Side-chain preferences of a minibinder against a SnoaL-like protein

The target is a SnoaL-like domain-containing protein from Actinomycetes.

Target sequence: MANPDPPGLGPAVAGVPRLSPPRKGGAMDADSRTKAAIEEHWRASERGNTEAEHAIYATDAILDYPQSGERFRGRAAISAQRGGHPAGRHFTVQRITGHANLWVSECLITYDGVPSYSVSIMEFADQYVVHETQYFAEPFGVPAWRAALAEPMPGRSIAGA

Starting binder sequence: FSEEIKRSLRRIQEMIDGLKEELQEMIDSGDDSEEDREKIQSLKELIEALKYVYNFVYKRALQ

All structures and effects on binding described here are computed predictions, not measurements.

The first variant introduces E4N, S42Q and K59E into the starting binder. Glu4, in helix 1, rests against target Pro66; in helix 2, Ser42 meets target His99 and Lys59 has no lasting partner. Predicted affinity rises, and the variant becomes the template, the design on which further mutations are made. Asn4 stays against Pro66, while Gln42 hydrogen-bonds to target Asp31 and the backbone of Gly98. The longer reach of glutamine may help, although its effect cannot be separated from the other two.

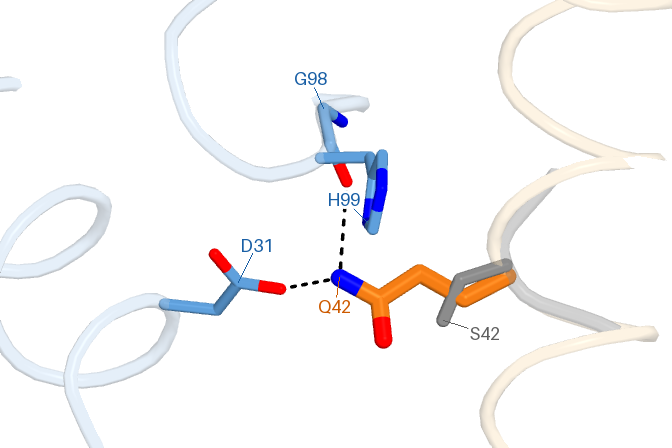
S42Q near target Asp31, Gly98 and His99, with the old side chain gray, the new one orange and target residues blue. The close-ups each come from a single predicted structure, whose polar contacts are dashed; the discussion ignores those that don't recur across predictions.

D36T and Y52R alter two helix 2 residues that make no steady contact with the target. The result is a large predicted gain, and both mutations are kept. Arg52 forms a salt bridge with target Glu106 and lies against target Arg95 despite their like charges, and binder Phe56 now reaches target Tyr117. Since Thr36 remains without a partner, the salt bridge is the likelier cause, though neither mutation is tested alone.

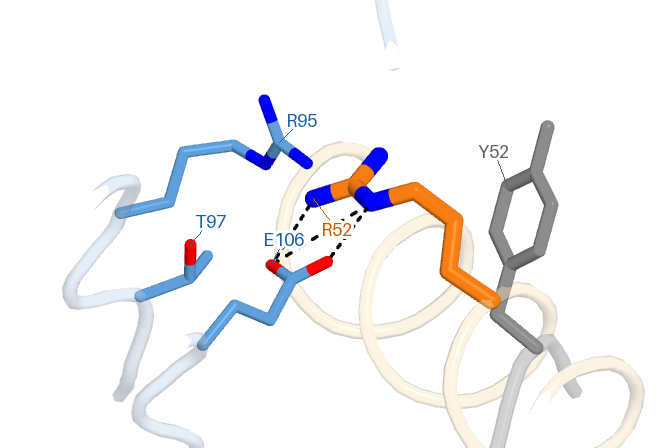
Y52R beside target Arg95, Thr97 and Glu106.

The next variant combines K39A, L43D and A49K. In the template, Lys39 and Leu43 lean on target His99, and Ala49 sits against target Thr97 and Val104. Predicted affinity falls steeply, so the template stands. Lys49 pairs with target Glu106, but binder Leu50 loses Val104 and Arg52 leaves target Arg95. Asp43 only grazes His99, and Ala39 meets target Pro21 instead. A long lysine may crowd its neighbors, and removing nonpolar contact from His99 may add to the cost.

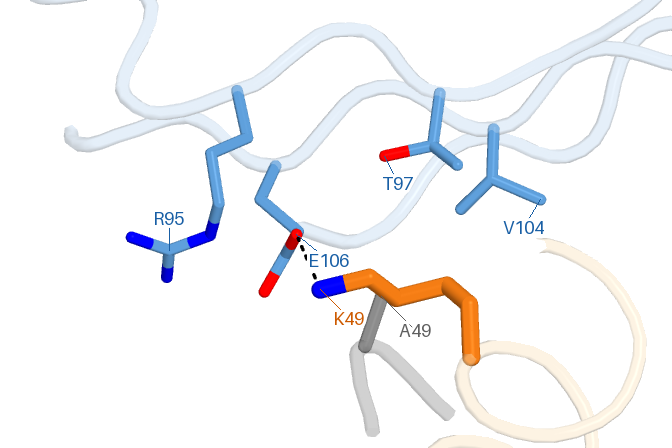
A49K among target Arg95, Thr97, Val104 and Glu106.

S8L, F56W and V57T change three residues that all contact target Tyr135. Ser8 hydrogen-bonds to it, and Phe56 also covers target Tyr117, Val119, Phe136 and Ala137. This variant scores far below the template and is dropped. It cannot be placed reliably on the target, so its contacts are unknown; a lost hydrogen bond and extra bulk around Tyr135 are plausible causes.

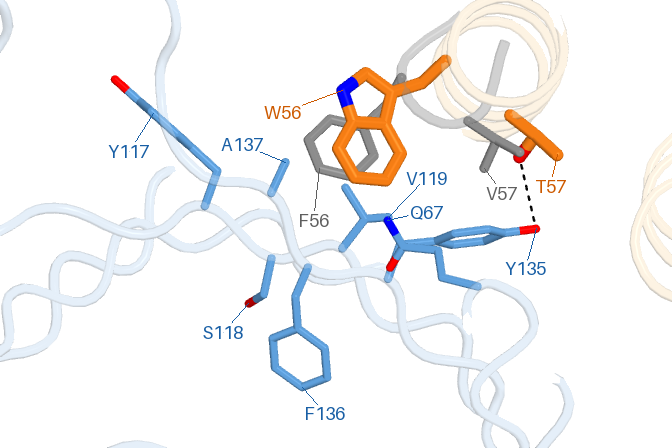
F56W and V57T with target Tyr117, Val119, Tyr135 and Ala137.

N4S, L46I and F56Q act on three separate patches. Asn4 touches target Pro66, Leu46 lies over target Thr97, Gly98 and Leu102, and Phe56 spans the strands around target Tyr135. A large predicted loss follows, and none is retained. The binding geometry is uncertain, but glutamine is probably a poor substitute for an aromatic ring on this largely nonpolar surface.

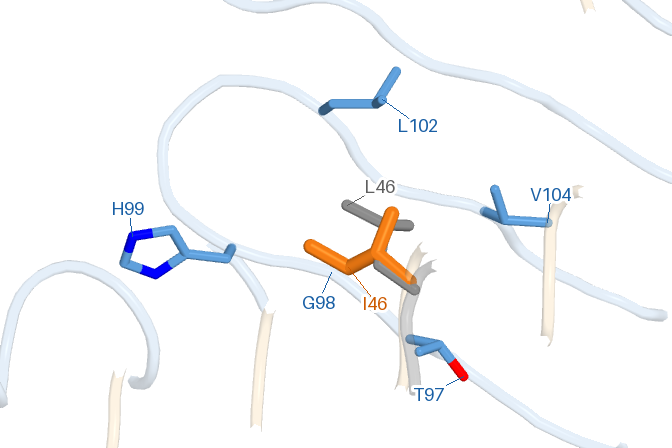
L46I with target Thr97, Gly98, His99, Leu102 and Val104.

The single mutation I12Q replaces a helix 1 residue that only brushes target Ile121 and Tyr135. The variant scores below the template, and isoleucine stays. Gln12 actually contacts both residues more fully and hydrogen-bonds to Tyr135, while binder Ser8 loses its packing against that ring. The new bond may not repay the cost of removing an amide from water.

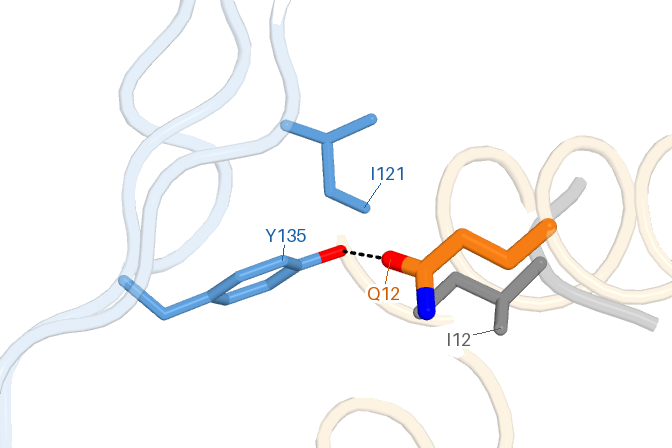
I12Q next to target Ile121 and Tyr135.

I5V, L46F and F56D come next. Ile5 contacts target Gln67, Leu46 the strand surface at target Gly98, and Phe56 the patch around target Val119 and Tyr135. Predicted affinity falls sharply, leaving the template in place. No dependable arrangement of the complex emerges. Aspartate would put a charge on a nonpolar patch, and phenylalanine may be too bulky at position 46, but either explanation is tentative.

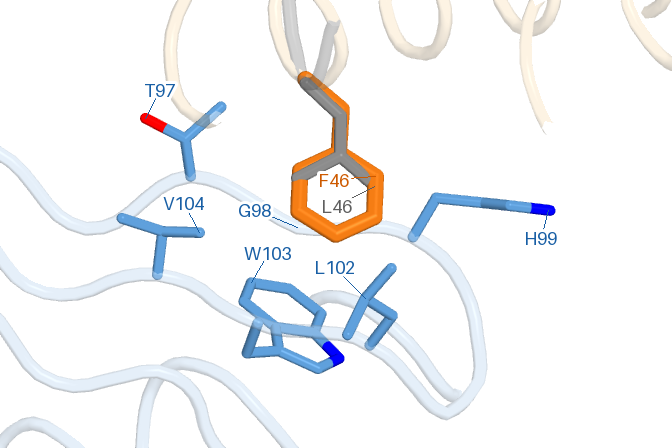
L46F, with the variant laid onto the template's pose, near target Thr97, Gly98 and Leu102.

In the variant carrying N4S, S8V and V57I, the residues replaced are Asn4, against target Pro66, and Ser8 and Val57, both against target Tyr135. The predicted loss is large, and the set is discarded. Although Phe56 is intact, the binder's position is again unresolved. Valine lacks the hydrogen-bonding hydroxyl of serine, and added bulk at positions 8 and 57 could obstruct the approach to Tyr135.

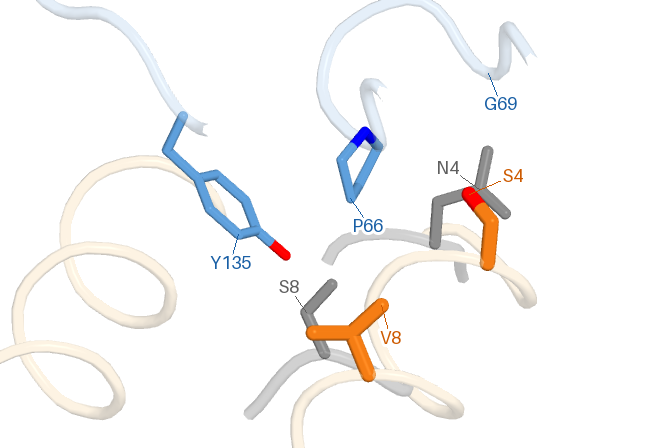
S8V and N4S with target Pro66, Gly69 and Tyr135.

Q42A, L50M and F56K all fall in helix 2. In the current template Gln42 only skims target Asp31 and His99, Leu50 meets target Val104, and Phe56 occupies its broad patch. The variant scores far below the template and is set aside. Ala42 touches His99 and Met50 keeps Val104, whereas Lys56 abandons the patch to pair with target Glu106, close to the positive Arg95. That salt bridge seems a poor exchange for the aromatic packing.

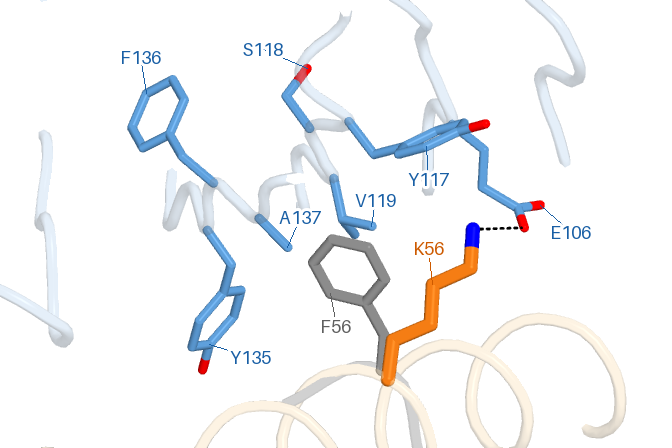
F56K with target Glu106, Tyr117, Val119 and Tyr135.

R60A shortens a helix 2 residue that rests on target Ala137. Predicted affinity rises, making this the new template. Ala60 itself has only marginal contacts, but binder Glu59 now lies against target Phe140 and forms a salt bridge with target Arg146, and binder Asn4 hydrogen-bonds to the backbone of target Pro66. Removing a long, positive side chain may let the loop bearing Arg146 approach.

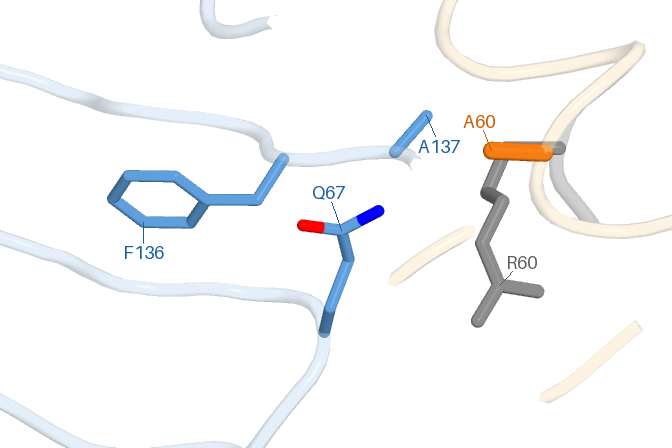
R60A near target Gln67, Phe136 and Ala137.

R11L, V53N and F56W are then made together. Arg11 forms a salt bridge with target Glu123, Val53 nestles against target Val119, Ile121 and Tyr135, and Phe56 covers the adjoining surface. With a large predicted loss, the variant is not kept. The binder adopts a different pose, in which Leu11 touches target Leu102 and Glu123, and Asn53 meets target Val104 and hydrogen-bonds to Glu106. Trp56 retains the partners of phenylalanine, so the lost salt bridge and the polar residue at position 53 may matter more here.

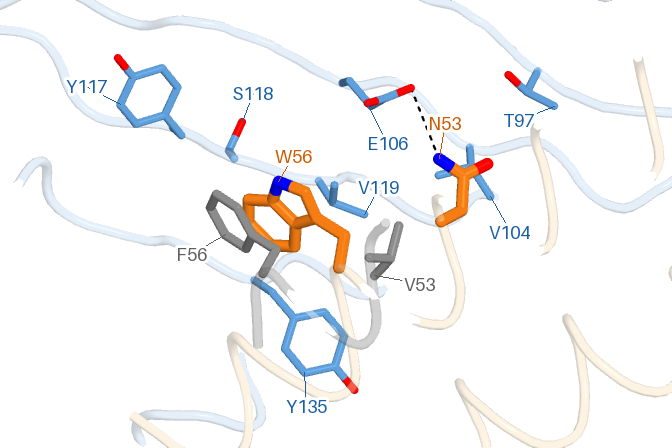
F56W and V53N with target Val104, Glu106, Val119 and Tyr135.

K39R conserves the charge of a residue lying against target His99. Predicted affinity is essentially unchanged, and the template keeps lysine. Arg39 has no persistent partner, which suggests that this contact with His99 contributes little.

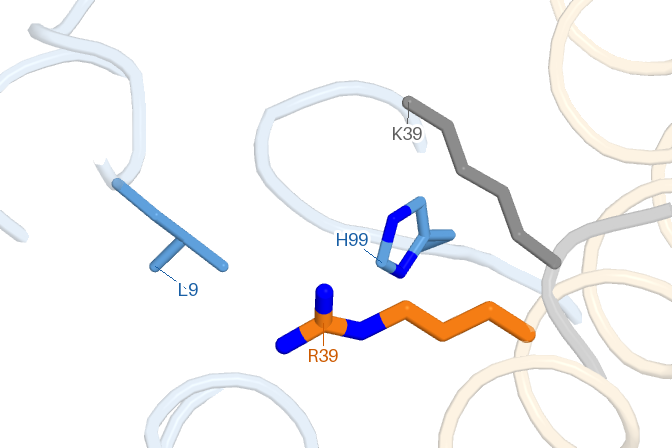
K39R with target Leu9 and His99.

E22R reverses the charge of a helix 1 residue in glancing contact with target His99. The variant scores about level with the template and is not adopted. Arg22 touches His99 just as lightly, so the position is probably too peripheral for charge to matter.

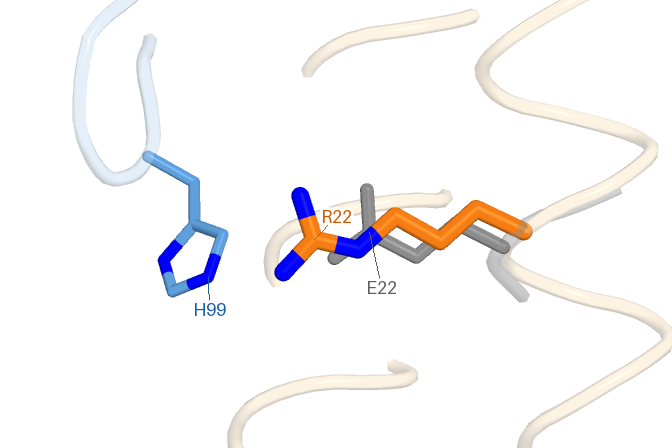
E22R beside target His99.

S8I and F56W enlarge Ser8, the hydrogen-bond partner of target Tyr135, and Phe56, which covers target Tyr117 to Val119 and Tyr135 to Ala137. Predicted affinity falls a long way, and the template holds. The complex is too uncertain for contacts to be assigned. As with leucine and valine, isoleucine at position 8 removes the hydroxyl and adds bulk, though tryptophan may share the responsibility.

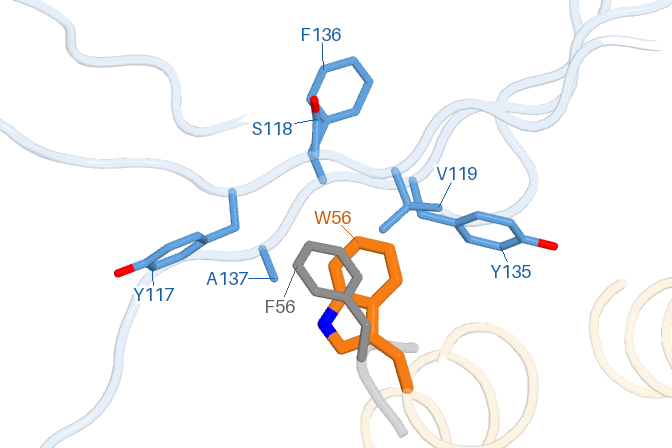
F56W with target Tyr117 to Val119 and Tyr135 to Ala137.

Another pair, I12L and F56D, replaces Ile12, now against target Tyr135, and the Phe56 ring that meets the same residue. It scores far below the template and is rejected. The binder shifts, Asp56 finds no steady partner, Leu12 only grazes target Ile121 and Tyr135, and Asn4 lets go of target Pro66. Loss of the aromatic anchor is the likeliest reason.

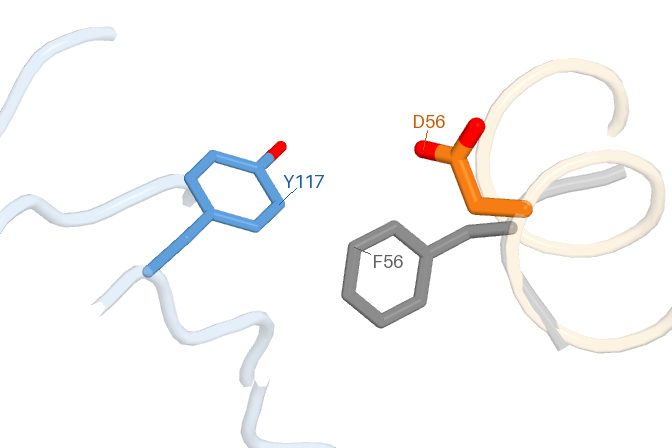
F56D near target Tyr117, with the template binder laid onto the variant's pose.

E21Q neutralizes a helix 1 residue with no stable target contact. There is no clear predicted gain or loss, and glutamate is retained. Gln21 likewise stays clear of the target, as expected for a position outside the interface.

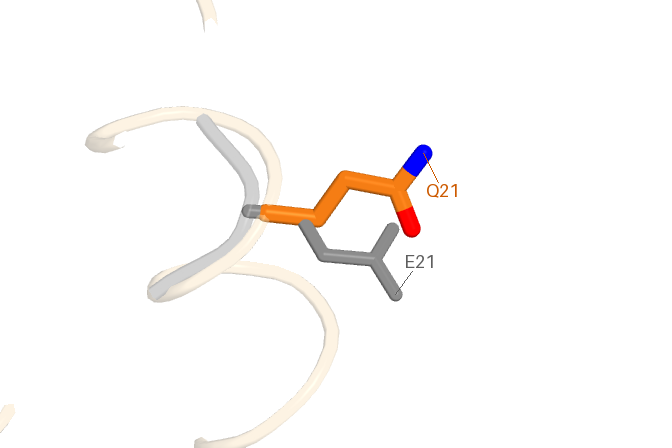
E21Q, with no target residue close enough to be drawn.

L50T puts a smaller, more polar residue where Leu50 contacts target Val104. Predicted affinity hardly moves, and the template is unchanged. Thr50 scarcely reaches Val104, but binder Val53 now contacts it and may compensate.

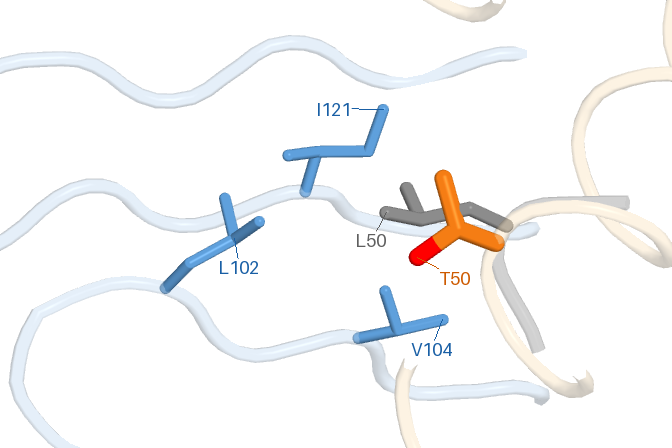
L50T among target Leu102, Val104 and Ile121.

The best design is therefore the template established by R60A, which also carries E4N, D36T, S42Q, Y52R and K59E. Its predicted affinity is far above that of the starting binder, and its interface is modelled with confidence.

Final binder sequence: FSENIKRSLRRIQEMIDGLKEELQEMIDSGDDSEETREKIQQLKELIEALKRVYNFVYEAALQ

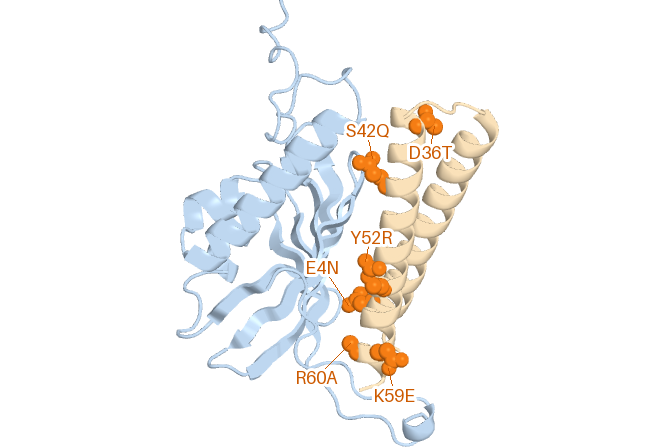
The final complex, with the target pale blue, the binder pale orange and side chains that differ from the start as orange spheres.

The predictions favor a binder that covers the target's strands with nonpolar side chains: Phe56, Val53, Val57 and Ile12 around target Val119 and Tyr135, and Met15, Leu46 and a small Ala49 around target Thr97, Leu102 and Val104. Position 8 appears to need a small hydrogen-bonding residue such as serine. Every variant that replaces Phe56 or Ser8 suffers a large predicted loss, although neither is mutated alone.

Around this core, the favored design pairs binder Arg11, Arg52, Glu35 and Glu59 with target Glu123, Glu106, Lys24 and Arg146, respectively, and has a short side chain at position 60. Binder positions 21, 22, 39 and 50 tolerate the substitutions tried. The predictions argue against polar or charged residues at positions 12, 53 and 56 and against added bulk at 8 and 49, even where such a change offers a new hydrogen bond or salt bridge.